# Substitutions in a nanobody against a Fis family transcriptional regulator

Target, a bacterial Fis family transcriptional regulator: MRKSDKKIENSLRESLTQVCELALEQVEGFAWITHLVNYHKFPQSLRIVCVFNTNAELSEAKANKQDEYLIGLIEQELAKVAIKIGDLTNKVSFDTEEKCSSQAEGKWDRRLQGHK

Starting nanobody, numbered sequentially: QWQLVESGGGLVQAGGSLRLSCTASGFIFSSWIMGWYRQTAGNEREWVAFIDSDGSTNYADSVKGRFTISRDNAKNTVYLQMNSLKPEDTAVYYCAARREVHGYPWYGSGLWGQGTPVTVSS

Co-folded model of the target and the binder:
């Protein structure tokens, strides 16, 4: 990993940790967040996955515009670390532990490949 | 909706044994890392044991050889067999679960039970 890539990864870690802390307090059913990146194609390659516990909780969150809230929060926290991502709506996706269990045997390393 | 419920705590004499259970409600947690922590009043929560999705176990030095963690994925249950108990094992024992996500960063707090108290009298 190049020194510039490690700086970007540390910035992503800082911002997404803050997003996670806020989301755990404010968004019912939110469980965890992760990012996927190929640093040679950053920032275009960046993907962010917000994971909820159940399909019902994600559906309710979307009905209450909490998906839009999460995208805005991610944009805000990335901006604080000087990362500006165009078209962030297309780079943030949502998934559930319930879907991972039923469709990928609970194996997130496999399921996250589909979010690239 | 995702919950961990501990059971099996109680009062036991030094040298005795207890078996704690922790049942997850919701989906099958076969791919989760399951574990036990304990906490005494006024102290930070202390790690006790973990069992990962492939059944590999790890123990704190203070409990090695006395405690055994196991899991039954068909019942969504993790167990802690506690043998040769000592008064210093007195604590509230918490079940914990977290995602096993290889090759990707993970930002989350994990899932915790409400705790089950264990008292070991001398």
């Amino acid at each position: 990993m190049r020194k510039s890539d490690k700086k970007i990864e540390n910035s992503l870690r800082e911002s997404l940790t803050q997003v996670c802390e806020l989301a755990l307090e404010q968004v019912e059913g939110f469980a965890w967040i992760t990012h996927l990146v190929n640093y040679h194609k950053f920032p275009q390659s960046l993907r962010i996955v917000c994971v909820f516990n159940t399909n019902a909780e994600l559906s309710e969150a979307k009905a209450n515009k909490q998906d839009e809230y999460l995208i805005g929060l991610i944009e805000q926290e990335l901006a604080k670390v000087a990362i500006k991502i165009g078209d962030l709506t297309n780079k943030v996706s949502f998934d559930t532990e319930e879907k991972c269990s039923s469709q990928a045997e609970g194996k997130w390393d496999r399921r996250l490949q589909g979010h690239k | 909706q995702w919950q961990l419920v501990e059971s099996g705590g109680g009062l036991v004499q030094a040298g005795g044994s207890l078996r704690l259970s922790c049942t997850a409600s919701g989906f099958i947690f076969s791919s989760w890392i399951m574990g036990w922590y304990r906490q005494t009043a006024g102290n930070e929560r202390e790690w006790v044991a973990f069992i990962d999705s492939d059944g590999s176990t790890n123990y704190a030095d203070s409990v090695k050889g006395r405690f055994t963690i196991s899991r039954d994925n068909a019942k969504n249950t993790v167990y802690l067999q506690m043998n040769s108990l000592k008064p210093e094992d007195t604590a509230v024992y918490y079940c914990a679960a977290r995602r096993e996500v290889h090759g990707y960063p993970w930002y989350g707090s994990g899932l915790w039970g409400q705790g089950t108290p264990v008292t070991v009298s001398s």

Every structure and binding effect here comes from computation, not measurement.

## Design 1: R99I

The binder's Arg99, in CDR3, forms a salt bridge with target Glu97, hydrogen-bonds to the backbone of target Gly106 and lies against target Trp32 and Trp108. With R99I, predicted affinity decreases. No reliable pose emerges, but isoleucine can make neither polar interaction, which probably explains the loss.

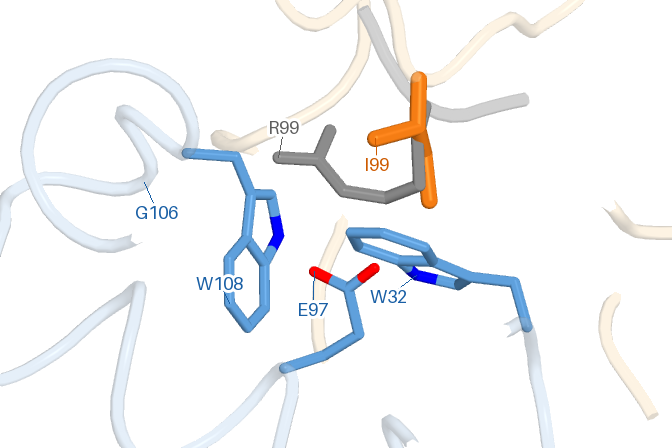
R99I, with the old side chain gray, the new one orange, and target Trp32, Glu97, Gly106 and Trp108 blue. Only one of the repeated predictions is pictured each time, with dashes for its possible hydrogen bonds; the text goes by what most predictions agree on, which may be fewer bonds.

## Design 2: S109Y

Ser109 in CDR3 only grazes target Leu24. The predicted effect of tyrosine here is negative. The complex is too uncertain to read contacts from, though the ring may need more room than is available.

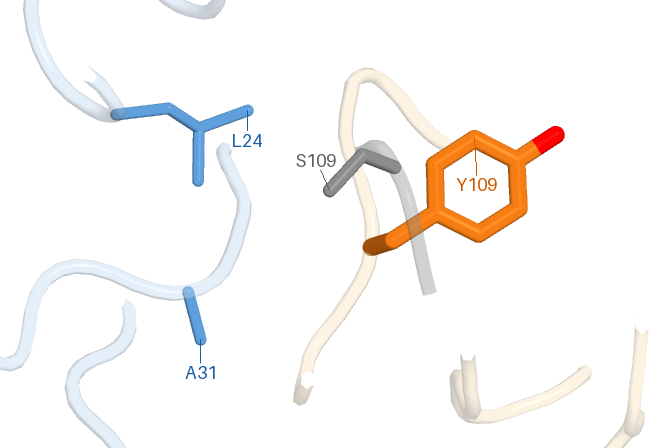
S109Y beside target Leu24 and Ala31.

## Design 3: W32Y and Y107T

The binder's own Trp32, in CDR1, brushes target Glu97. Tyr107 in CDR3 sits against target Arg13, Leu16 and Cys20 on a helix and Ile33, Thr34 and His35 on a strand, with a backbone-to-backbone hydrogen bond to Ile33 and another hydrogen bond to His35.

Replacing both lowers predicted affinity and leaves the pose unresolved. Losing the ring that spans helix and strand is the likelier cause, but the two substitutions cannot be separated.

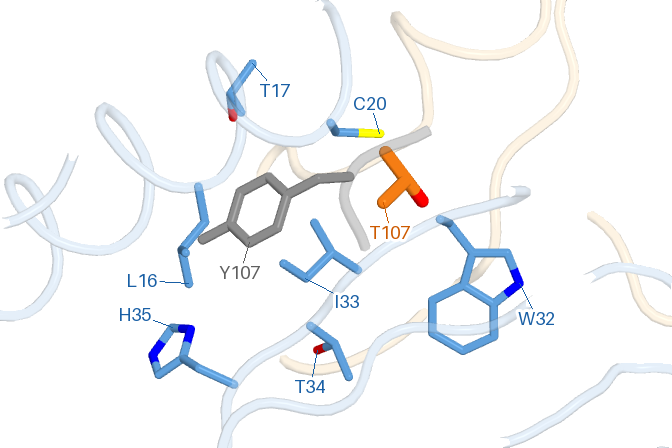
Y107T among target Leu16, Cys20, Ile33 and His35.

## Design 4: S31L

Ser31 in CDR1 touches target Gly106 and hydrogen-bonds to its backbone. With leucine, predicted affinity increases, and S31L is carried forward. Leu31 keeps the contact without the hydrogen bond, while the binder's Arg99 stops packing against target Trp32. Nonpolar coverage of this target loop may be worth more than a hydrogen bond that water could also supply.

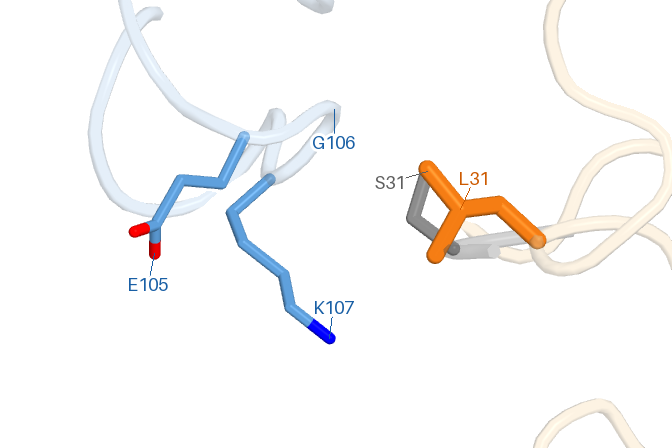
S31L next to target Glu105, Gly106 and Lys107.

## Design 5: Y104E

Tyr104 in CDR3 rests on target Leu36, Asp109 and Leu112. Glutamate causes a large decrease in predicted affinity. There is no dependable pose, but a negative charge plausibly suits neither the two leucines nor the aspartate.

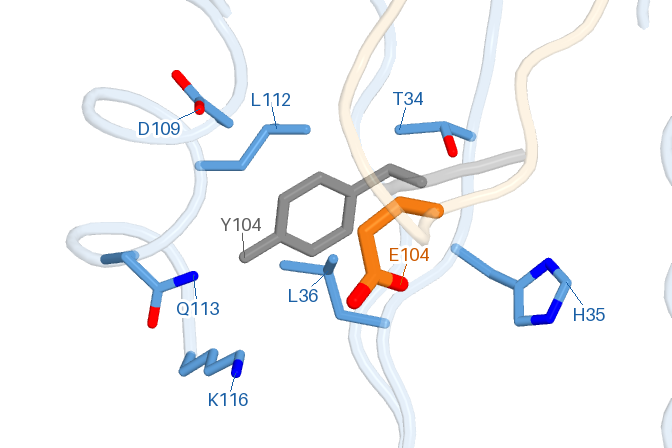
Y104E with target Leu36, Asp109 and Leu112.

## Design 6: R99H

In the best design so far, Arg99 retains its salt bridge to target Glu97 and its hydrogen bond to target Gly106. The predicted effect of histidine is negative. His99 hydrogen-bonds to target Glu97 and contacts target Trp108, but both original interactions are gone. A shorter, mostly neutral side chain seems an incomplete replacement for arginine.

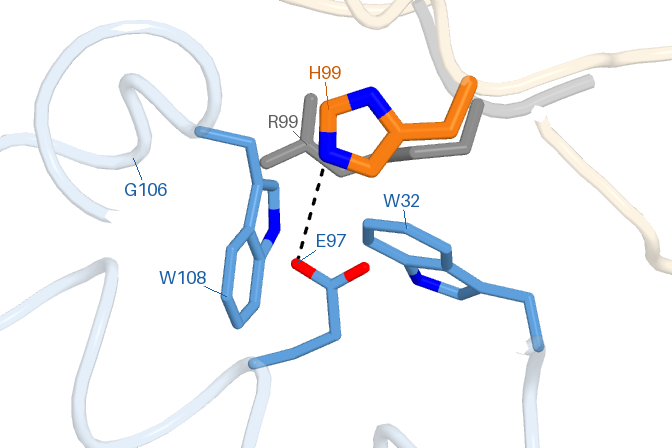
R99H with target Glu97, Gly106 and Trp108.

## Design 7: G108I

Gly108 in CDR3 makes light contact with target Cys20, Ala31 and Trp32. Predicted affinity falls steeply with isoleucine, and the binder cannot be placed with confidence. A branched side chain may crowd the target strand, or the loop may need a backbone shape that favors glycine.

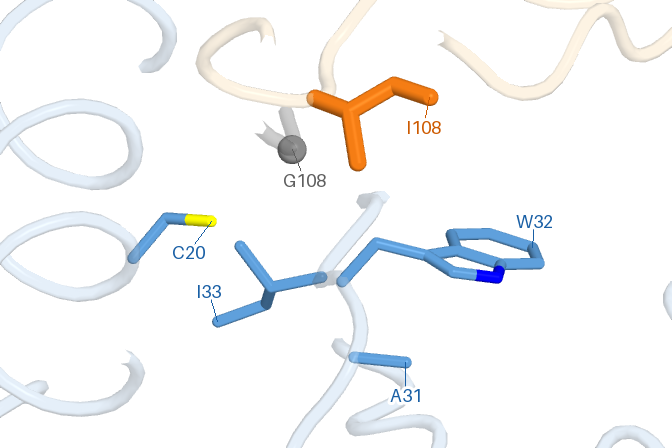
G108I facing target Cys20, Ala31 and Trp32.

## Design 8: V101L and Y107L

Val101 in CDR3 nestles against target Trp32 and Trp108, while Tyr107 bridges the target's helix and strand. Changing both to leucine has a strongly negative predicted effect. No clear pose shows which matters more, but the result suggests that hydrophobicity without matching shape is not enough.

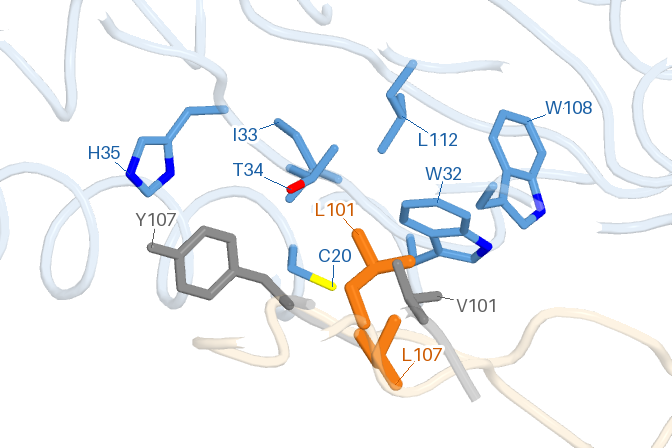
V101L and Y107L with target Trp32, His35 and Trp108.

## Design 9: S109V

Valine now replaces the binder's Ser109, which skims target Leu24. Predicted affinity decreases, and the new contacts are uncertain. Since tyrosine also loses here, the position may prefer something small and polar.

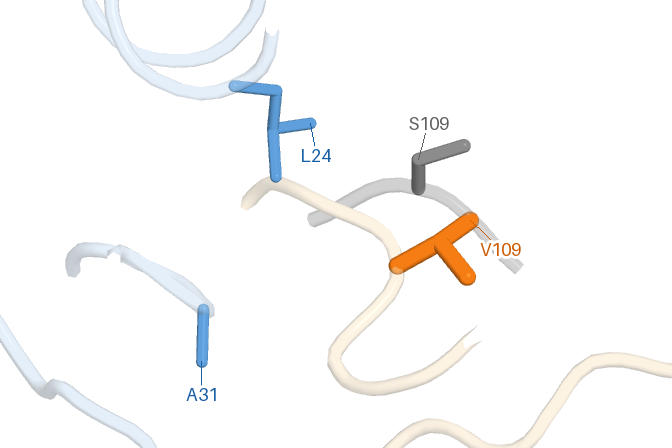
S109V near target Leu24 and Ala31.

## Design 10: Y104G

This substitution removes the binder ring that covers target Leu36, Asp109 and Leu112. Predicted affinity drops sharply, with no trustworthy pose. Glycine adds no charge, so lost packing could account for both this result and much of the Y104E loss.

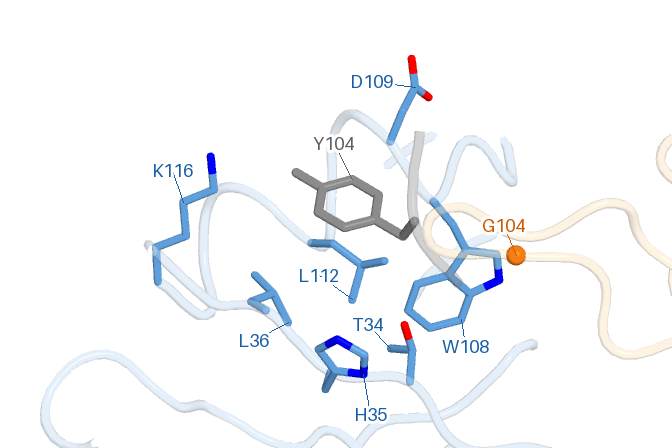
Y104G laid onto the earlier design's pose, with target Leu36, Asp109 and Leu112.

## Design 11: P105S and Y107L

Pro105 in CDR3 hydrogen-bonds through its backbone to target Thr34 and leans on target His35, both also contacted by the binder's Tyr107. The pair brings a large decrease in predicted affinity. The geometry is unresolved, but serine may loosen the loop while leucine gives up tyrosine's reach and hydroxyl.

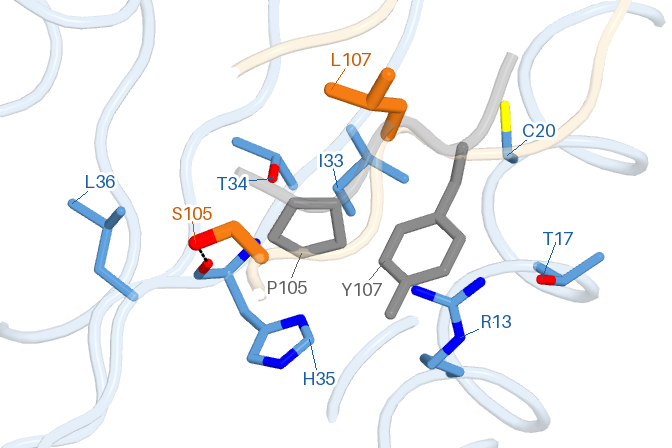
P105S and Y107L with target Arg13, Thr34 and His35.

## Design 12: Y107M

Here the binder's Tyr107, which lies across the target's helix and strand, changes alone. The predicted effect is strongly negative. Although no reliable pose results, this design isolates the position's importance. Flexible methionine probably cannot reproduce the flat ring's packing or the hydrogen bond to target His35.

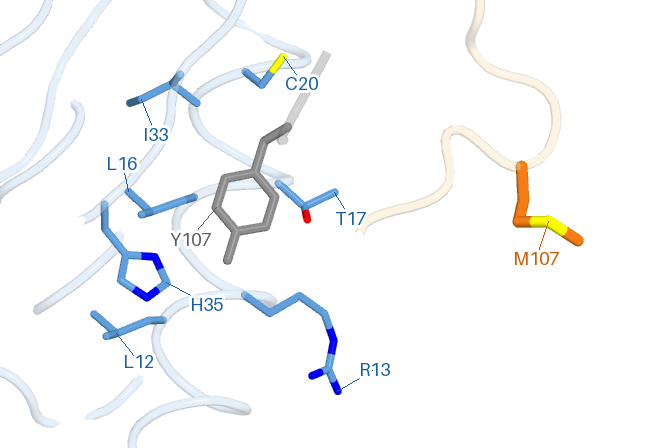
Y107M laid onto the earlier design's pose, with target Arg13, Leu16, Cys20 and His35.

## Design 13: E100D

Glu100 in CDR3 has no consistent contact with the target. Shortening it to aspartate produces a large increase in predicted affinity, so E100D joins S31L in the best design so far. Asp100 makes no steady contact either, but the binder's His102 now packs against target Asp109. The loop may settle into a more favorable shape, though the contacts alone do not explain so large a gain.

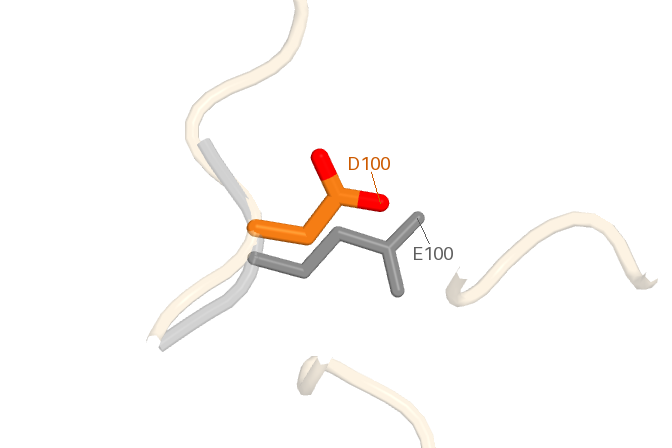
E100D, with no target residue close enough to be drawn.

## Design 14: P105S and Y107L with Asp100 present

The same pair returns on the new background, again replacing two binder residues that contact target Thr34 and His35. Predicted affinity decreases greatly, and the pose is again uncertain. Whatever Asp100 contributes apparently cannot make up for these changes.

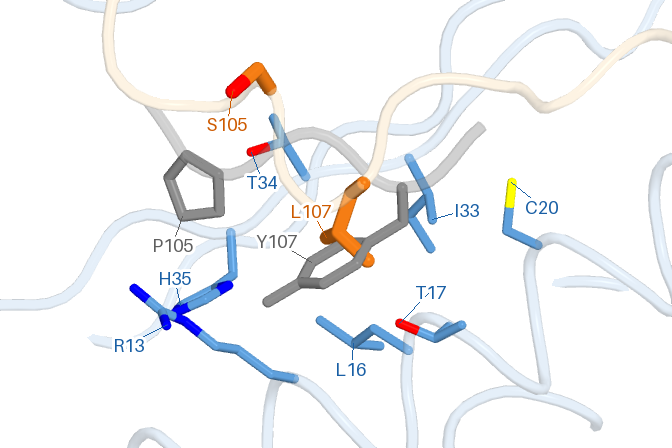
P105S and Y107L with target Leu16, Ile33, Thr34 and His35.

## Design 15: Y104W and G110T

The binder's Tyr104 contacts target Leu36, Asp109 and Leu112, and now also hydrogen-bonds to target Gln113. Gly110 in CDR3 has no stable target contact. The predicted effect is positive, and both substitutions are kept.

Trp104 loses the hydrogen bond but holds the three packing partners and reaches target Lys116, while Thr110 makes no steady contact. The broader ring is a plausible reason, although an indirect contribution from Thr110 cannot be excluded.

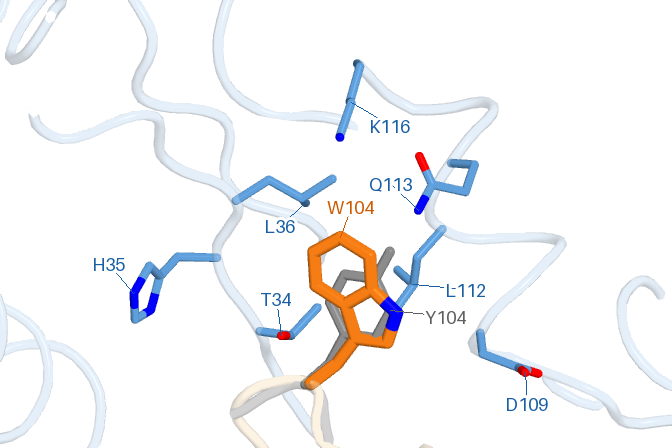
Y104W with target Leu36, Asp109, Leu112, Gln113 and Lys116.

## Design 16: W106N and G108V

Trp106 in CDR3 lies against target Trp32, and the binder's Gly108 just reaches target Cys20, Ala31 and Trp32. Together the substitutions cut predicted affinity sharply.

Both new residues contact target Trp32, but other contacts shift. Binder Trp2, Ile28 and Leu31 pick up target Leu24, Asn53 and Glu97, respectively. Meanwhile Arg99 loses its hydrogen bond to target Gly106, and His102 leaves target Asp109. Bulk at binder position 108 may force a poorer fit, consistent with G108I, but losing the tryptophan could matter too.

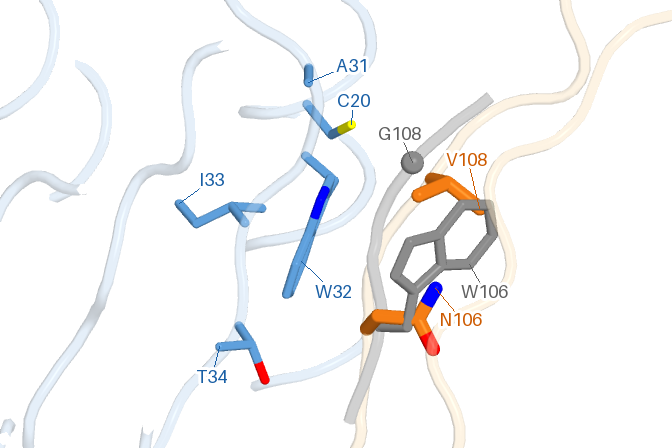
W106N and G108V around target Cys20, Ala31 and Trp32.

## Design 17: H102E and P105S

The binder's His102 touches target Asp109, and its Pro105 engages target Thr34 and His35. The predicted effect of replacing both is strongly negative, and no convincing pose is found. Glutamate may repel the aspartate, and serine may relax the loop. P105S never appears alone, so its share is unknown.

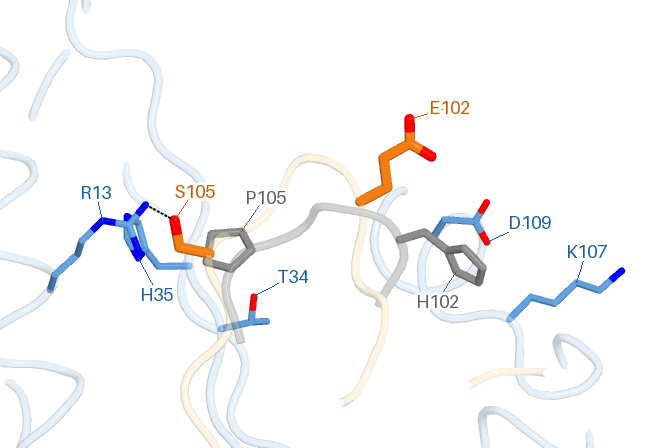
H102E and P105S with target Thr34, His35 and Asp109.

## Design 18: L31S

In the best design so far, Leu31 only brushes target Glu105 and Gly106. Restoring serine decreases predicted affinity. Ser31 grazes target Gly106 without its earlier hydrogen bond, and Arg99 regains contact with target Trp32. The preference for leucine agrees with design 4, though such faint contacts hardly explain it.

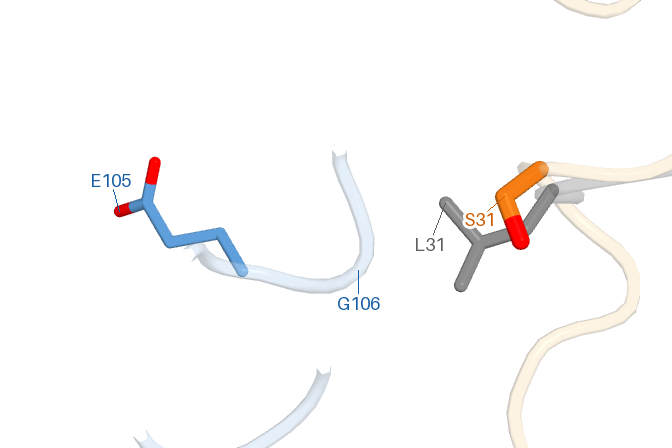
L31S beside target Glu105 and Gly106.

## The best design overall

Design 15 carries S31L, E100D, Y104W and G110T. Its predicted affinity is far above that of the start, and its interface is modelled with confidence.

Sequence: QWQLVESGGGLVQAGGSLRLSCTASGFIFSLWIMGWYRQTAGNEREWVAFIDSDGSTNYADSVKGRFTISRDNAKNTVYLQMNSLKPEDTAVYYCAARRDVHGWPWYGSTLWGQGTPVTVSS

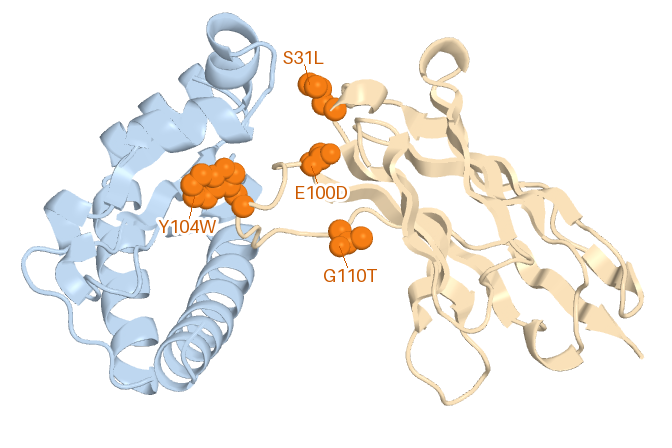
The whole final complex, with the target pale blue, the binder pale orange and the side chains that differ from the start as orange spheres.

## What this target wants from a binder

The predictions favor an interface carried by CDR3, with two aromatic anchors. One is tyrosine at 107, spanning the target helix around Leu16 and the strand from Ile33 to His35. The other is a large ring at 104 over target Leu36 and Leu112, with tryptophan doing best when paired with Thr110. Arginine at 99 supplies the reach and charge to engage target Glu97 and Gly106.

Binder Val101, His102, Pro105 and Trp106 complete the surface, though each is changed only in combination. Away from the main contacts, the predictions favor aspartate at 100 and leucine at 31.

They argue against stripping the ring from binder position 104 or 107, replacing Arg99 with a shorter neutral residue, and adding bulk at Gly108 or Ser109, even though those two make little contact with the target.